Biochemist: The target is the Calx-beta domain of mouse extracellular matrix organizing protein FRAS1: ATVTISNDEDAPTIEFEEAAYQVREPAGPEAIAVLSIKVIRRGDQNRTSKIRCSTRDGSAQSGVDYYPKSRVLKFSPGVDHIFFKVEILSNEDREWHESFSLVLG

The starting binder is a nanobody, numbered sequentially along its chain: EVQLVESGGGVVQPGGSLRLSCAASGFTFSDYNLYWYRQAAGIERELIASIDTDGDTYYVDSVKGRFTISRDNSENTMYLQMNSLRAEDTGLYYCAAIDVGGLTGPEVLRLYWGQGTLVTVSS

Predicted complex (target, then binder):
């Protein structure tokens, strides 16, 4: 007799809710833009899952255009989403759209 | 109502240290991102340090390595430890806060402000 253990069929997947997000640059130093990003776990939600969610520079530069963030997201049993929040800075030198990436893992 | 009250300012010599406090009331402190701004005479306020609800901190280059922002959610208080003070650190220091607790999407938020505490660095 053969016993097959199929962990991969029930393995959770973790992904961002959207492929891209937009936020307006705050007007002046007295306003803060916050990007709140829904990170979704699908599949097996009966166990704890952990994954690192990080920002990565693109044309937008950390410390100038946004505050960089890297956190391990902990999905407790039954949790199907977590919000990851990134602060966007006002930058008087910005004349074009700028972007940075969000990376899981 | 949201209230923020700074304290701990004073006169100190270059190279000295001060610790500023920001006592908060009227809101769920742990749901707020928190900030220190400073304003020198004749200049717009500048953001110098922040601490978010996860405890992640950021500093502008001019204070990095010298200033430390922290928060104590059990005391509803934010702090700024300022070391190696320089004459250019002189100014009014403001604490500020925004509510991010219920935020589910991108938003531009306006800060709540304290009244400021004066720091003077002079020999």
């Amino acid at each position: 007799a053969t016993v097959t253990i199929s962990n991969d069929e029930d393995a959770p997947t973790i992904e961002f809710e959207e492929a891209a997000y937009q936020v307006r640059e705050p007007a002046g130093p007295e306003a803060i833009a916050v990007l709140s990003i829904k990170v979704i776990r699908r599949g097996d939600q009966n166990r704890t899952s952990k994954i690192r969610c990080s920002t990565r520079d693109g044309s937008a530069q950390s410390g100038v255009d946004y505050y960089p963030k890297s956190r391990v997201l902990k999905f407790s049993p039954g949790v199907d989403h977590i919000f990851f929040k990134v602060e966007i800075l006002s930058n008087e030198d910005r004349e074009w759209h700028e972007s940075f990436s969000l990376v899981l893992g | 109502e949201v209230q923020l009250v700074e304290s701990g300012g004073g006169v100190v010599q270059p190279g000295g240290s001060l610790r500023l406090s920001c006592a908060a009331s009227g809101f769920t402190f742990s749901d707020y991102n928190l900030y220190w701004y400073r304003q020198a005479a004749g200049i717009e306020r500048e953001l110098i340090a922040s601490i978010d609800t996860d405890g992640d901190t950021y500093y502008v280059d001019s204070v990095k390595g010298r200033f430390t922002i922290s928060r104590d959610n059990s005391e509803n208080t934010m702090y700024l430890q300022m070391n190696s003070l320089r004459a250019e650190d002189t100014g009014l220091y403001y604490c500020a806060a925004i509510d991010v607790g219920g935020l589910t999407g991108p938003e531009v938020l306006r800060l709540y402000w304290g009244q400021g505490t004066l720091v003077t660095v002079s020999s």

Where does it sit?

Structural biologist: Its CDR3 pairs with the target strand from Ile32 to Ser36, while an acidic CDR2 faces target Lys69 and Arg71. All structures and binding effects here are computed, not measured.

Biochemist: The first trial puts aspartate in place of binder Asn33, asparagine in place of Tyr35 and Leu109, and arginine in place of Ser50. What happens?

Structural biologist: Asn33 and Tyr35 hydrogen-bond to target Glu87, Leu109 meets target Ile32 and Val34, and Ser50 is peripheral. The calculation strongly disfavors the set and finds no reliable pose, perhaps because polar and hydrophobic anchors change together. The start remains our reference, the best design so far.

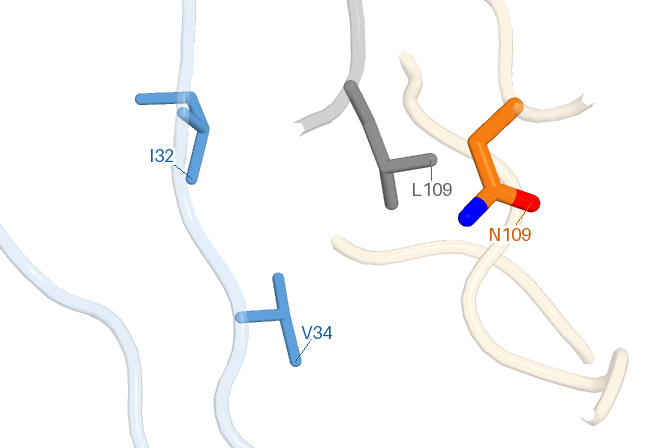
Asparagine (orange) in place of Leu109 (gray), overlaid on the reference pose beside target Ile32 and Val34 (blue). In every panel, a dashed line is a polar contact in that particular model; the text counts only contacts that most of the models share.

Biochemist: Tryptophan in place of Tyr58, alanine in place of Gly101, aspartate in place of Glu107?

Structural biologist: Tyr58 rests against target Tyr67, Gly101 grazes target Lys85, and Glu107 pairs backbones with target Val34. This is disfavored. The tryptophan meets target Gly63 and Pro68 instead, and binder Asp54 loses its salt bridge, suggesting a disturbed fit.

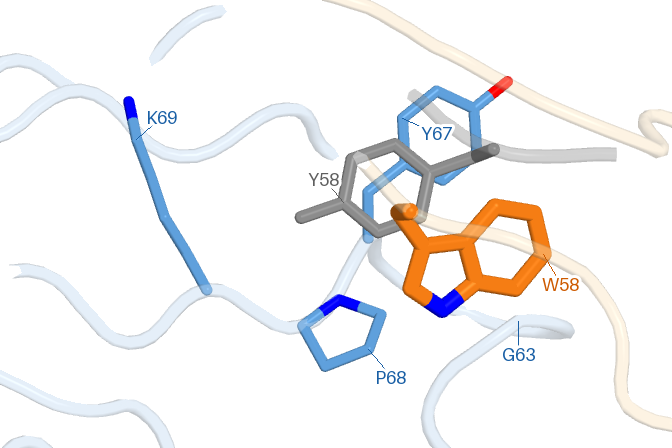
Tryptophan in place of Tyr58, near target Gly63, Tyr67 and Pro68.

Biochemist: Tryptophan in place of Gly101, histidine in place of Leu103, tyrosine in place of Glu107?

Structural biologist: Beyond the contacts just described, Leu103 lies against target Val34 and Ser36. The trial is strongly disfavored, with no dependable placement. Three new rings may crowd the loop.

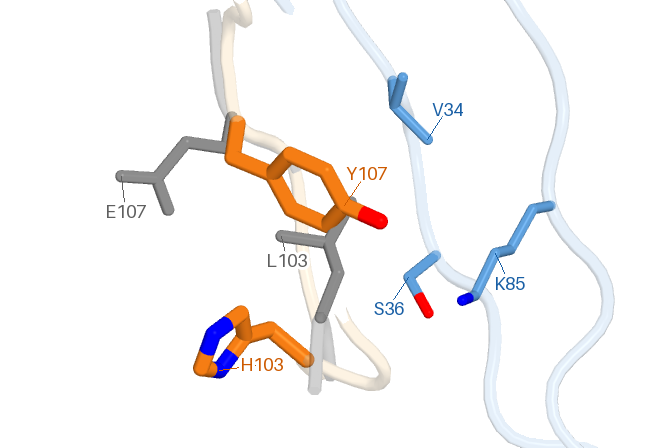
Tyrosine in place of Glu107 and histidine in place of Leu103, near target Val34 and Ser36.

Biochemist: Glutamate in place of Asp56, threonine in place of Leu103, methionine in place of Val108?

Structural biologist: On the target, Asp56 pairs with Arg71, Leu103 covers Val34, and Val108 touches Pro26 and Ala33. These mutations are strongly disfavored, leaving a pose too uncertain to explain why.

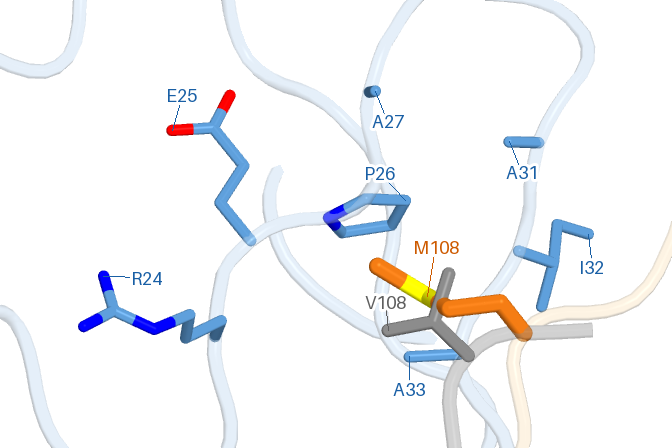
Methionine in place of Val108, near target Pro26 and Ala33.

Biochemist: Aspartate in place of Thr53, tryptophan in place of Asp54, arginine in place of Tyr58 and Gly105?

Structural biologist: Asp54 forms a salt bridge with target Lys69, Tyr58 meets target Tyr67, and the others make little contact. The calculation favors this set, which becomes the reference. Trp54 spreads across target Lys69, Arg71, Leu73, Ile82 and Phe84, while Arg58 still meets target Tyr67. Asp53 and Arg105 form salt bridges with target Lys85 and Glu18, respectively. Both burial and charge matching plausibly help.

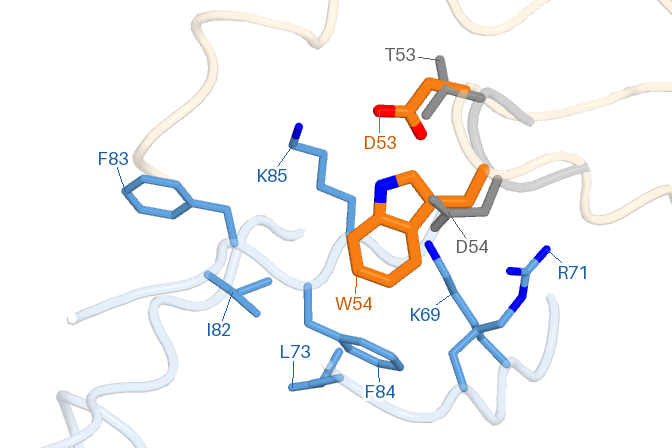
Tryptophan in place of Asp54 and aspartate in place of Thr53, near target Leu73, Phe84 and Lys85.

Biochemist: Lysine in place of Asn33, asparagine in place of Trp54, aspartate in place of Arg105?

Structural biologist: Those residues hold target Glu87, the Leu73 patch and Glu18, respectively. The combination is strongly disfavored, and no convincing pose emerges. Charge repulsion and lost aromatic packing are likely causes.

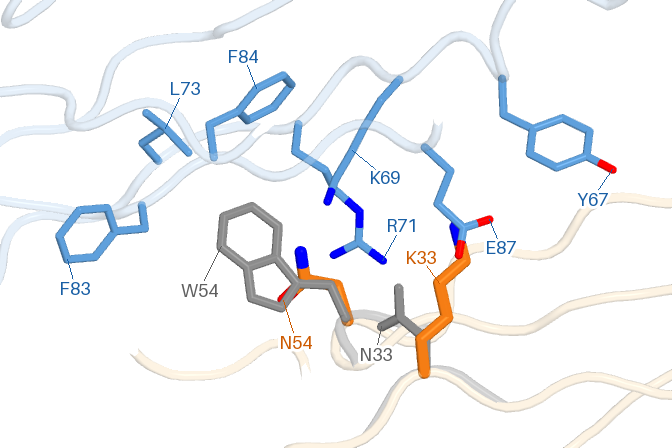
Asparagine in place of Trp54 and lysine in place of Asn33, overlaid on the reference pose near target Leu73 and Glu87.

Biochemist: Valine in place of Ile98, tyrosine in place of Pro106, phenylalanine in place of Leu109?

Structural biologist: On the target, Ile98 touches Ile32, Pro106 touches Tyr21, Val23 and Leu35, and Leu109 touches Val34. This trial is favored and becomes the reference. Val98 keeps its contact, Phe109 covers target Ile32 and Val34, and Tyr106 adds target Ala33, Val34 and a hydrogen bond to the Arg24 backbone. Broader strand coverage may outweigh the loss of binder Asn33's hydrogen bond.

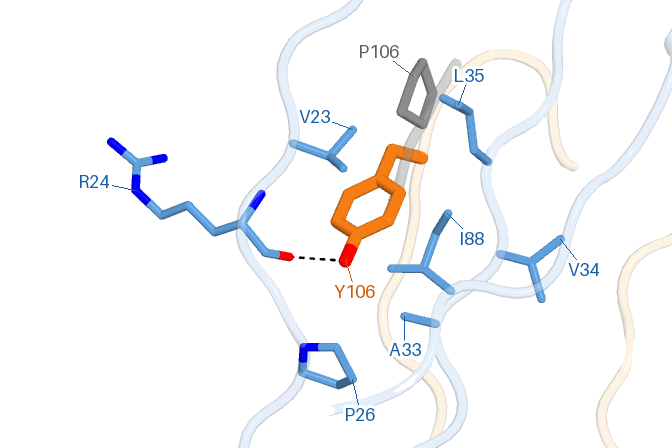
Tyrosine in place of Pro106, near target Val23, Arg24 and Leu35.

Biochemist: Leucine in place of Tyr32, aspartate in place of Arg110, proline in place of Leu111?

Structural biologist: Only Leu111 has a steady partner, target Ile32. Favored by the calculation, all three mutations carry forward. Pro111 keeps that partner and the others gain none, so contacts don't explain the improvement.

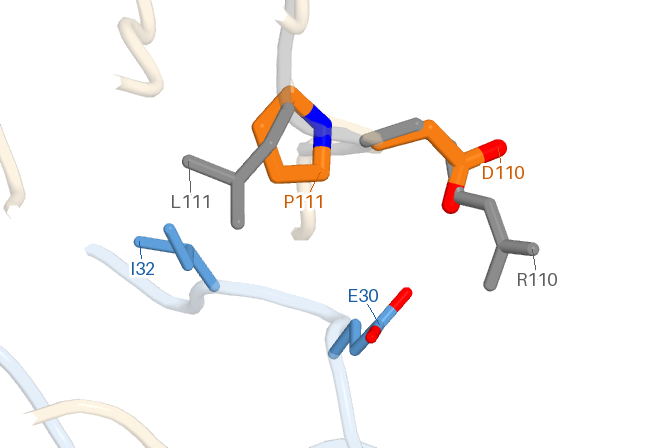
Proline in place of Leu111 and aspartate in place of Arg110, with target Glu30 and Ile32.

Biochemist: Aspartate in place of Gly102, serine in place of Thr104, asparagine in place of Glu107, leucine in place of Phe109?

Structural biologist: Gly102 has no stable partner, Thr104 touches target Phe83, and the other two pair with the target strand. The calculation disfavors this. Their backbone pairing survives, but packing at binder positions 104 and 109 fades, which probably matters.

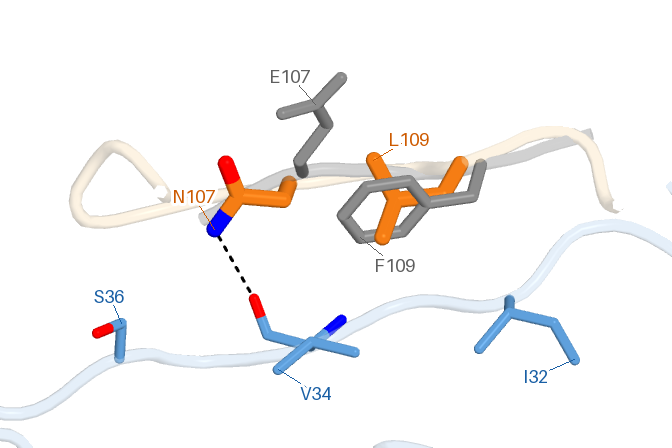
Leucine in place of Phe109 and asparagine in place of Glu107, near target Ile32 and Val34.

Biochemist: Aspartate in place of Trp54, leucine in place of Val98 and Pro111, glycine in place of Phe109?

Structural biologist: Trp54 covers the target's Leu73 patch, and the others gather around target Ile32. This one is strongly disfavored. Both leucines maintain contact, and Asp54 pairs with target Lys69 and Arg71, but salt bridges apparently cannot make up for two missing aromatic side chains.

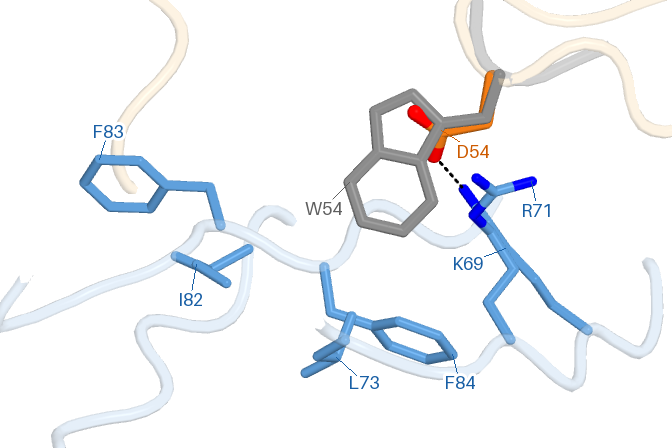
Aspartate in place of Trp54, near target Lys69, Arg71 and Leu73.

Biochemist: Glutamate in place of Asp52 and Val100, lysine in place of Tyr106?

Structural biologist: On the target, Asp52 pairs with Lys69, Val100 touches Val34 and Lys85, and Tyr106 covers Val23 and Leu35. The calculation strongly disfavors the trial, yielding no trustworthy pose. Burying charges against hydrophobic surface could be responsible.

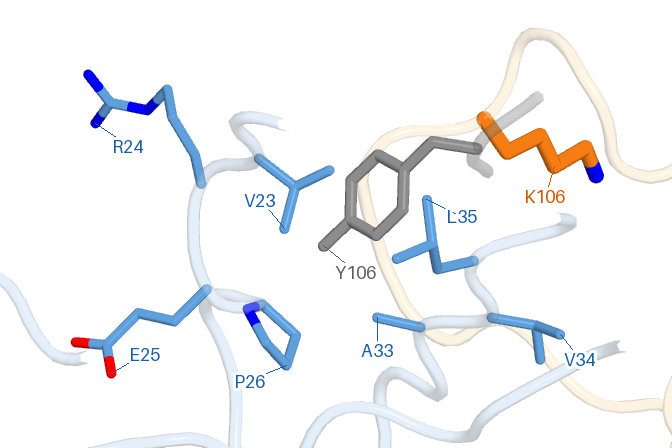
Lysine in place of Tyr106, overlaid on the reference pose near target Val23 and Leu35.

Biochemist: Aspartate in place of Trp54, proline in place of Thr104, threonine in place of Glu107?

Structural biologist: Their target partners include Leu73, Phe83 and Val34, respectively. The set is disfavored. Thr107 preserves backbone pairing, but Asp54 leaves the hydrophobic patch and Pro104 loses target Phe83, so reduced packing seems the likely cost.

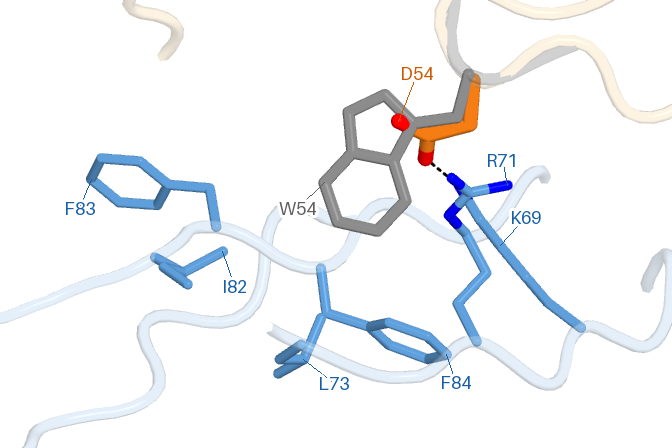
Aspartate in place of Trp54, with target Lys69, Leu73 and Phe84.

Biochemist: Glutamine in place of Asp56, phenylalanine in place of Arg58, asparagine in place of Arg105, tryptophan in place of Phe109?

Structural biologist: Asp56 pairs with target Arg71, and Arg105 now with target Glu17 and Glu18. Arg58 touches target Tyr67, and Phe109 target Ile32 and Val34. These mutations are disfavored. Those salt bridges vanish and Trp109 loses packing against target Ile32; either could contribute.

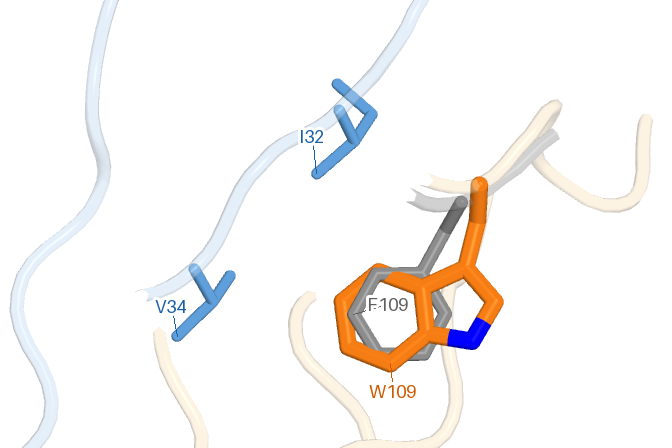
Tryptophan in place of Phe109, beside target Ile32 and Val34.

Biochemist: Asparagine in place of Tyr35, valine in place of Trp54, glutamine in place of Asp56?

Structural biologist: Tyr35 engages target Ile32 and Glu87, while the others flank target Arg71. The calculation disfavors the change. Asn35 hardly reaches the target, Val54 retains only target Arg71, and Gln56 trades its salt bridge for target Pro68 and Lys69. The smaller side chains probably cover too little.

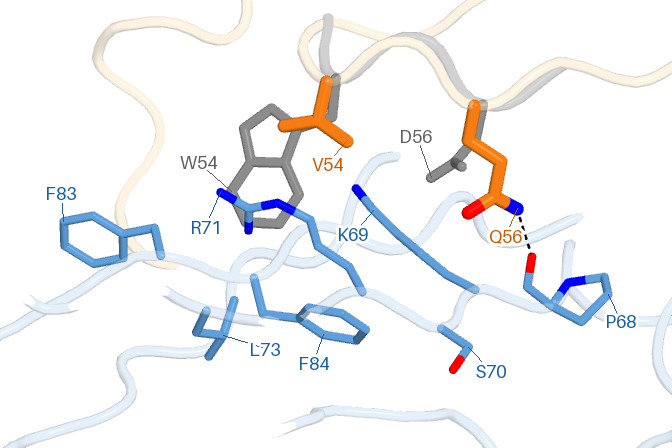
Valine in place of Trp54 and glutamine in place of Asp56, near target Pro68, Lys69 and Arg71.

Biochemist: Phenylalanine in place of Tyr35, proline in place of Leu103, leucine in place of Arg105?

Structural biologist: Tyr35 hydrogen-bonds to target Glu87, Leu103's backbone bonds to target Ser36, and Arg105 bridges target Glu17 and Glu18. This trial is strongly disfavored. All those interactions disappear, and Leu105's new packing against target Tyr21 and Leu35 seems insufficient compensation.

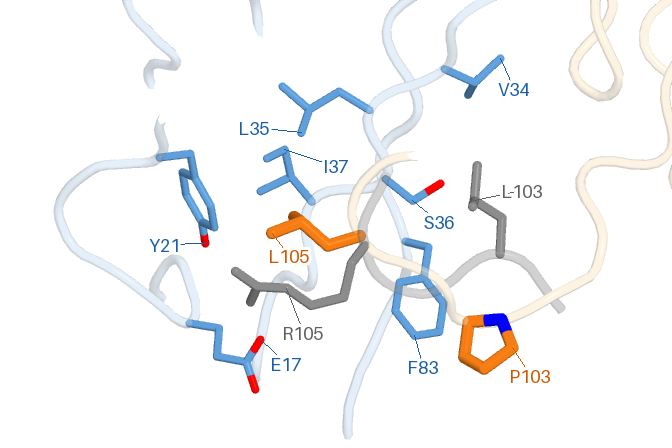
Leucine in place of Arg105 and proline in place of Leu103, near target Glu17, Tyr21 and Ser36.

Biochemist: Aspartate in place of Trp54, serine in place of Arg58, leucine in place of Phe109?

Structural biologist: They cover the target's Leu73 patch, Tyr67 and paired strand, respectively. The result is disfavored. Ser58 stays in contact and Asp54 gains salt bridges, but binder Asp56 loses its own. Diminished hydrophobic packing is again a plausible cause.

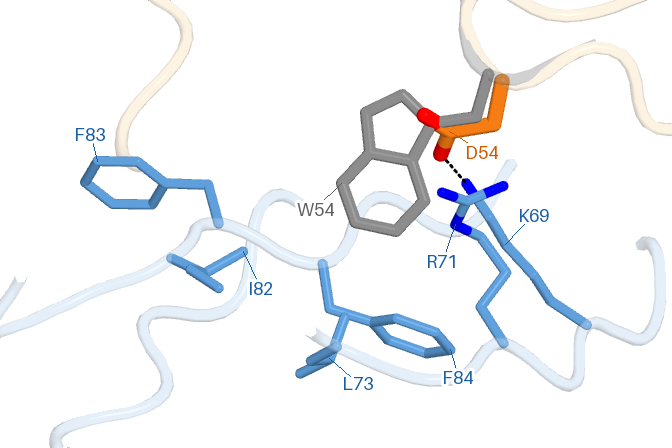
Aspartate in place of Trp54, with target Lys69, Arg71 and Ile82.

Biochemist: Tyrosine in place of Arg58, proline in place of Tyr106, leucine in place of Pro111?

Structural biologist: They meet target Tyr67, the Val23 surface and Ile32, respectively. Restoring these starting residues is strongly disfavored. Tyr58 and Leu111 gain contacts, but Pro106 loses target Arg24, Ala33 and Val34, and binder Asp52 approaches the like-charged target Glu87. Both may hurt.

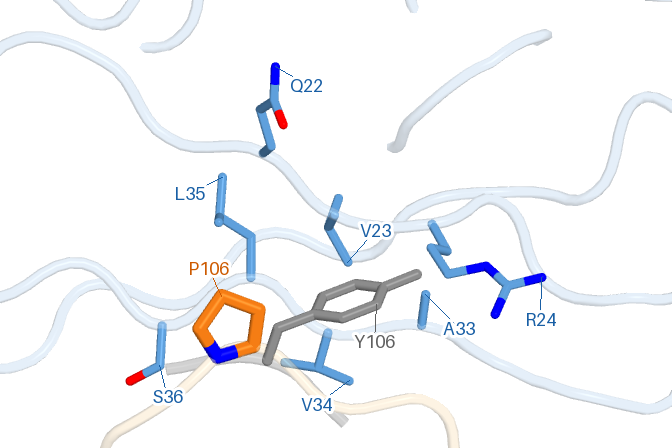
Proline in place of Tyr106, near target Val23, Arg24 and Leu35.

Biochemist: Which design comes out best?

Structural biologist: The eighth trial's design, carrying the mutations of trials five, seven and eight, is strongly favored over the start and has a confidently predicted interface: EVQLVESGGGVVQPGGSLRLSCAASGFTFSDLNLYWYRQAAGIERELIASIDDWGDTRYVDSVKGRFTISRDNSENTMYLQMNSLRAEDTGLYYCAAVDVGGLTRYEVFDPYWGQGTLVTVSS

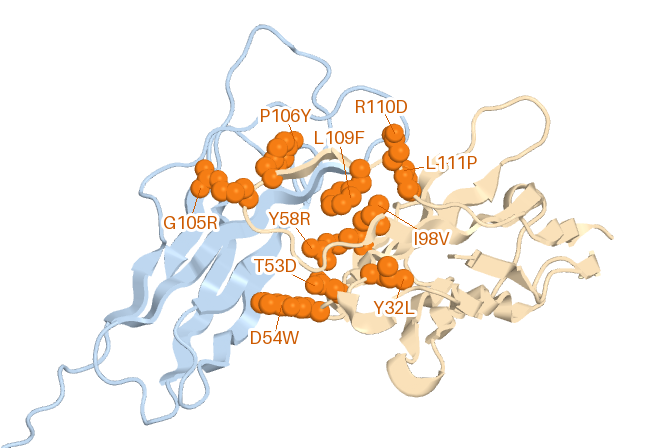
The final complex, with the target pale blue, the binder pale orange and side chains differing from the start as orange spheres.

Biochemist: So what does this target want?

Structural biologist: The predictions favor a CDR3 paired with the target's Ile32 to Ser36 strand, covering it with hydrophobic Leu103 and aromatic Tyr106 and Phe109. They favor a large aromatic at binder position 54, over target Leu73, Ile82 and Phe84. Around it, acidic binder residues 52, 53 and 56 match target Lys69, Lys85 and Arg71. Binder Arg105 complements target Glu17 and Glu18, and binder Tyr35 offers its hydroxyl to target Glu87.

Because mutations come in groups, individual contributions remain inferences. Still, the predictions argue against shrinking those aromatics, placing charges on hydrophobic surface or removing the matched salt bridges.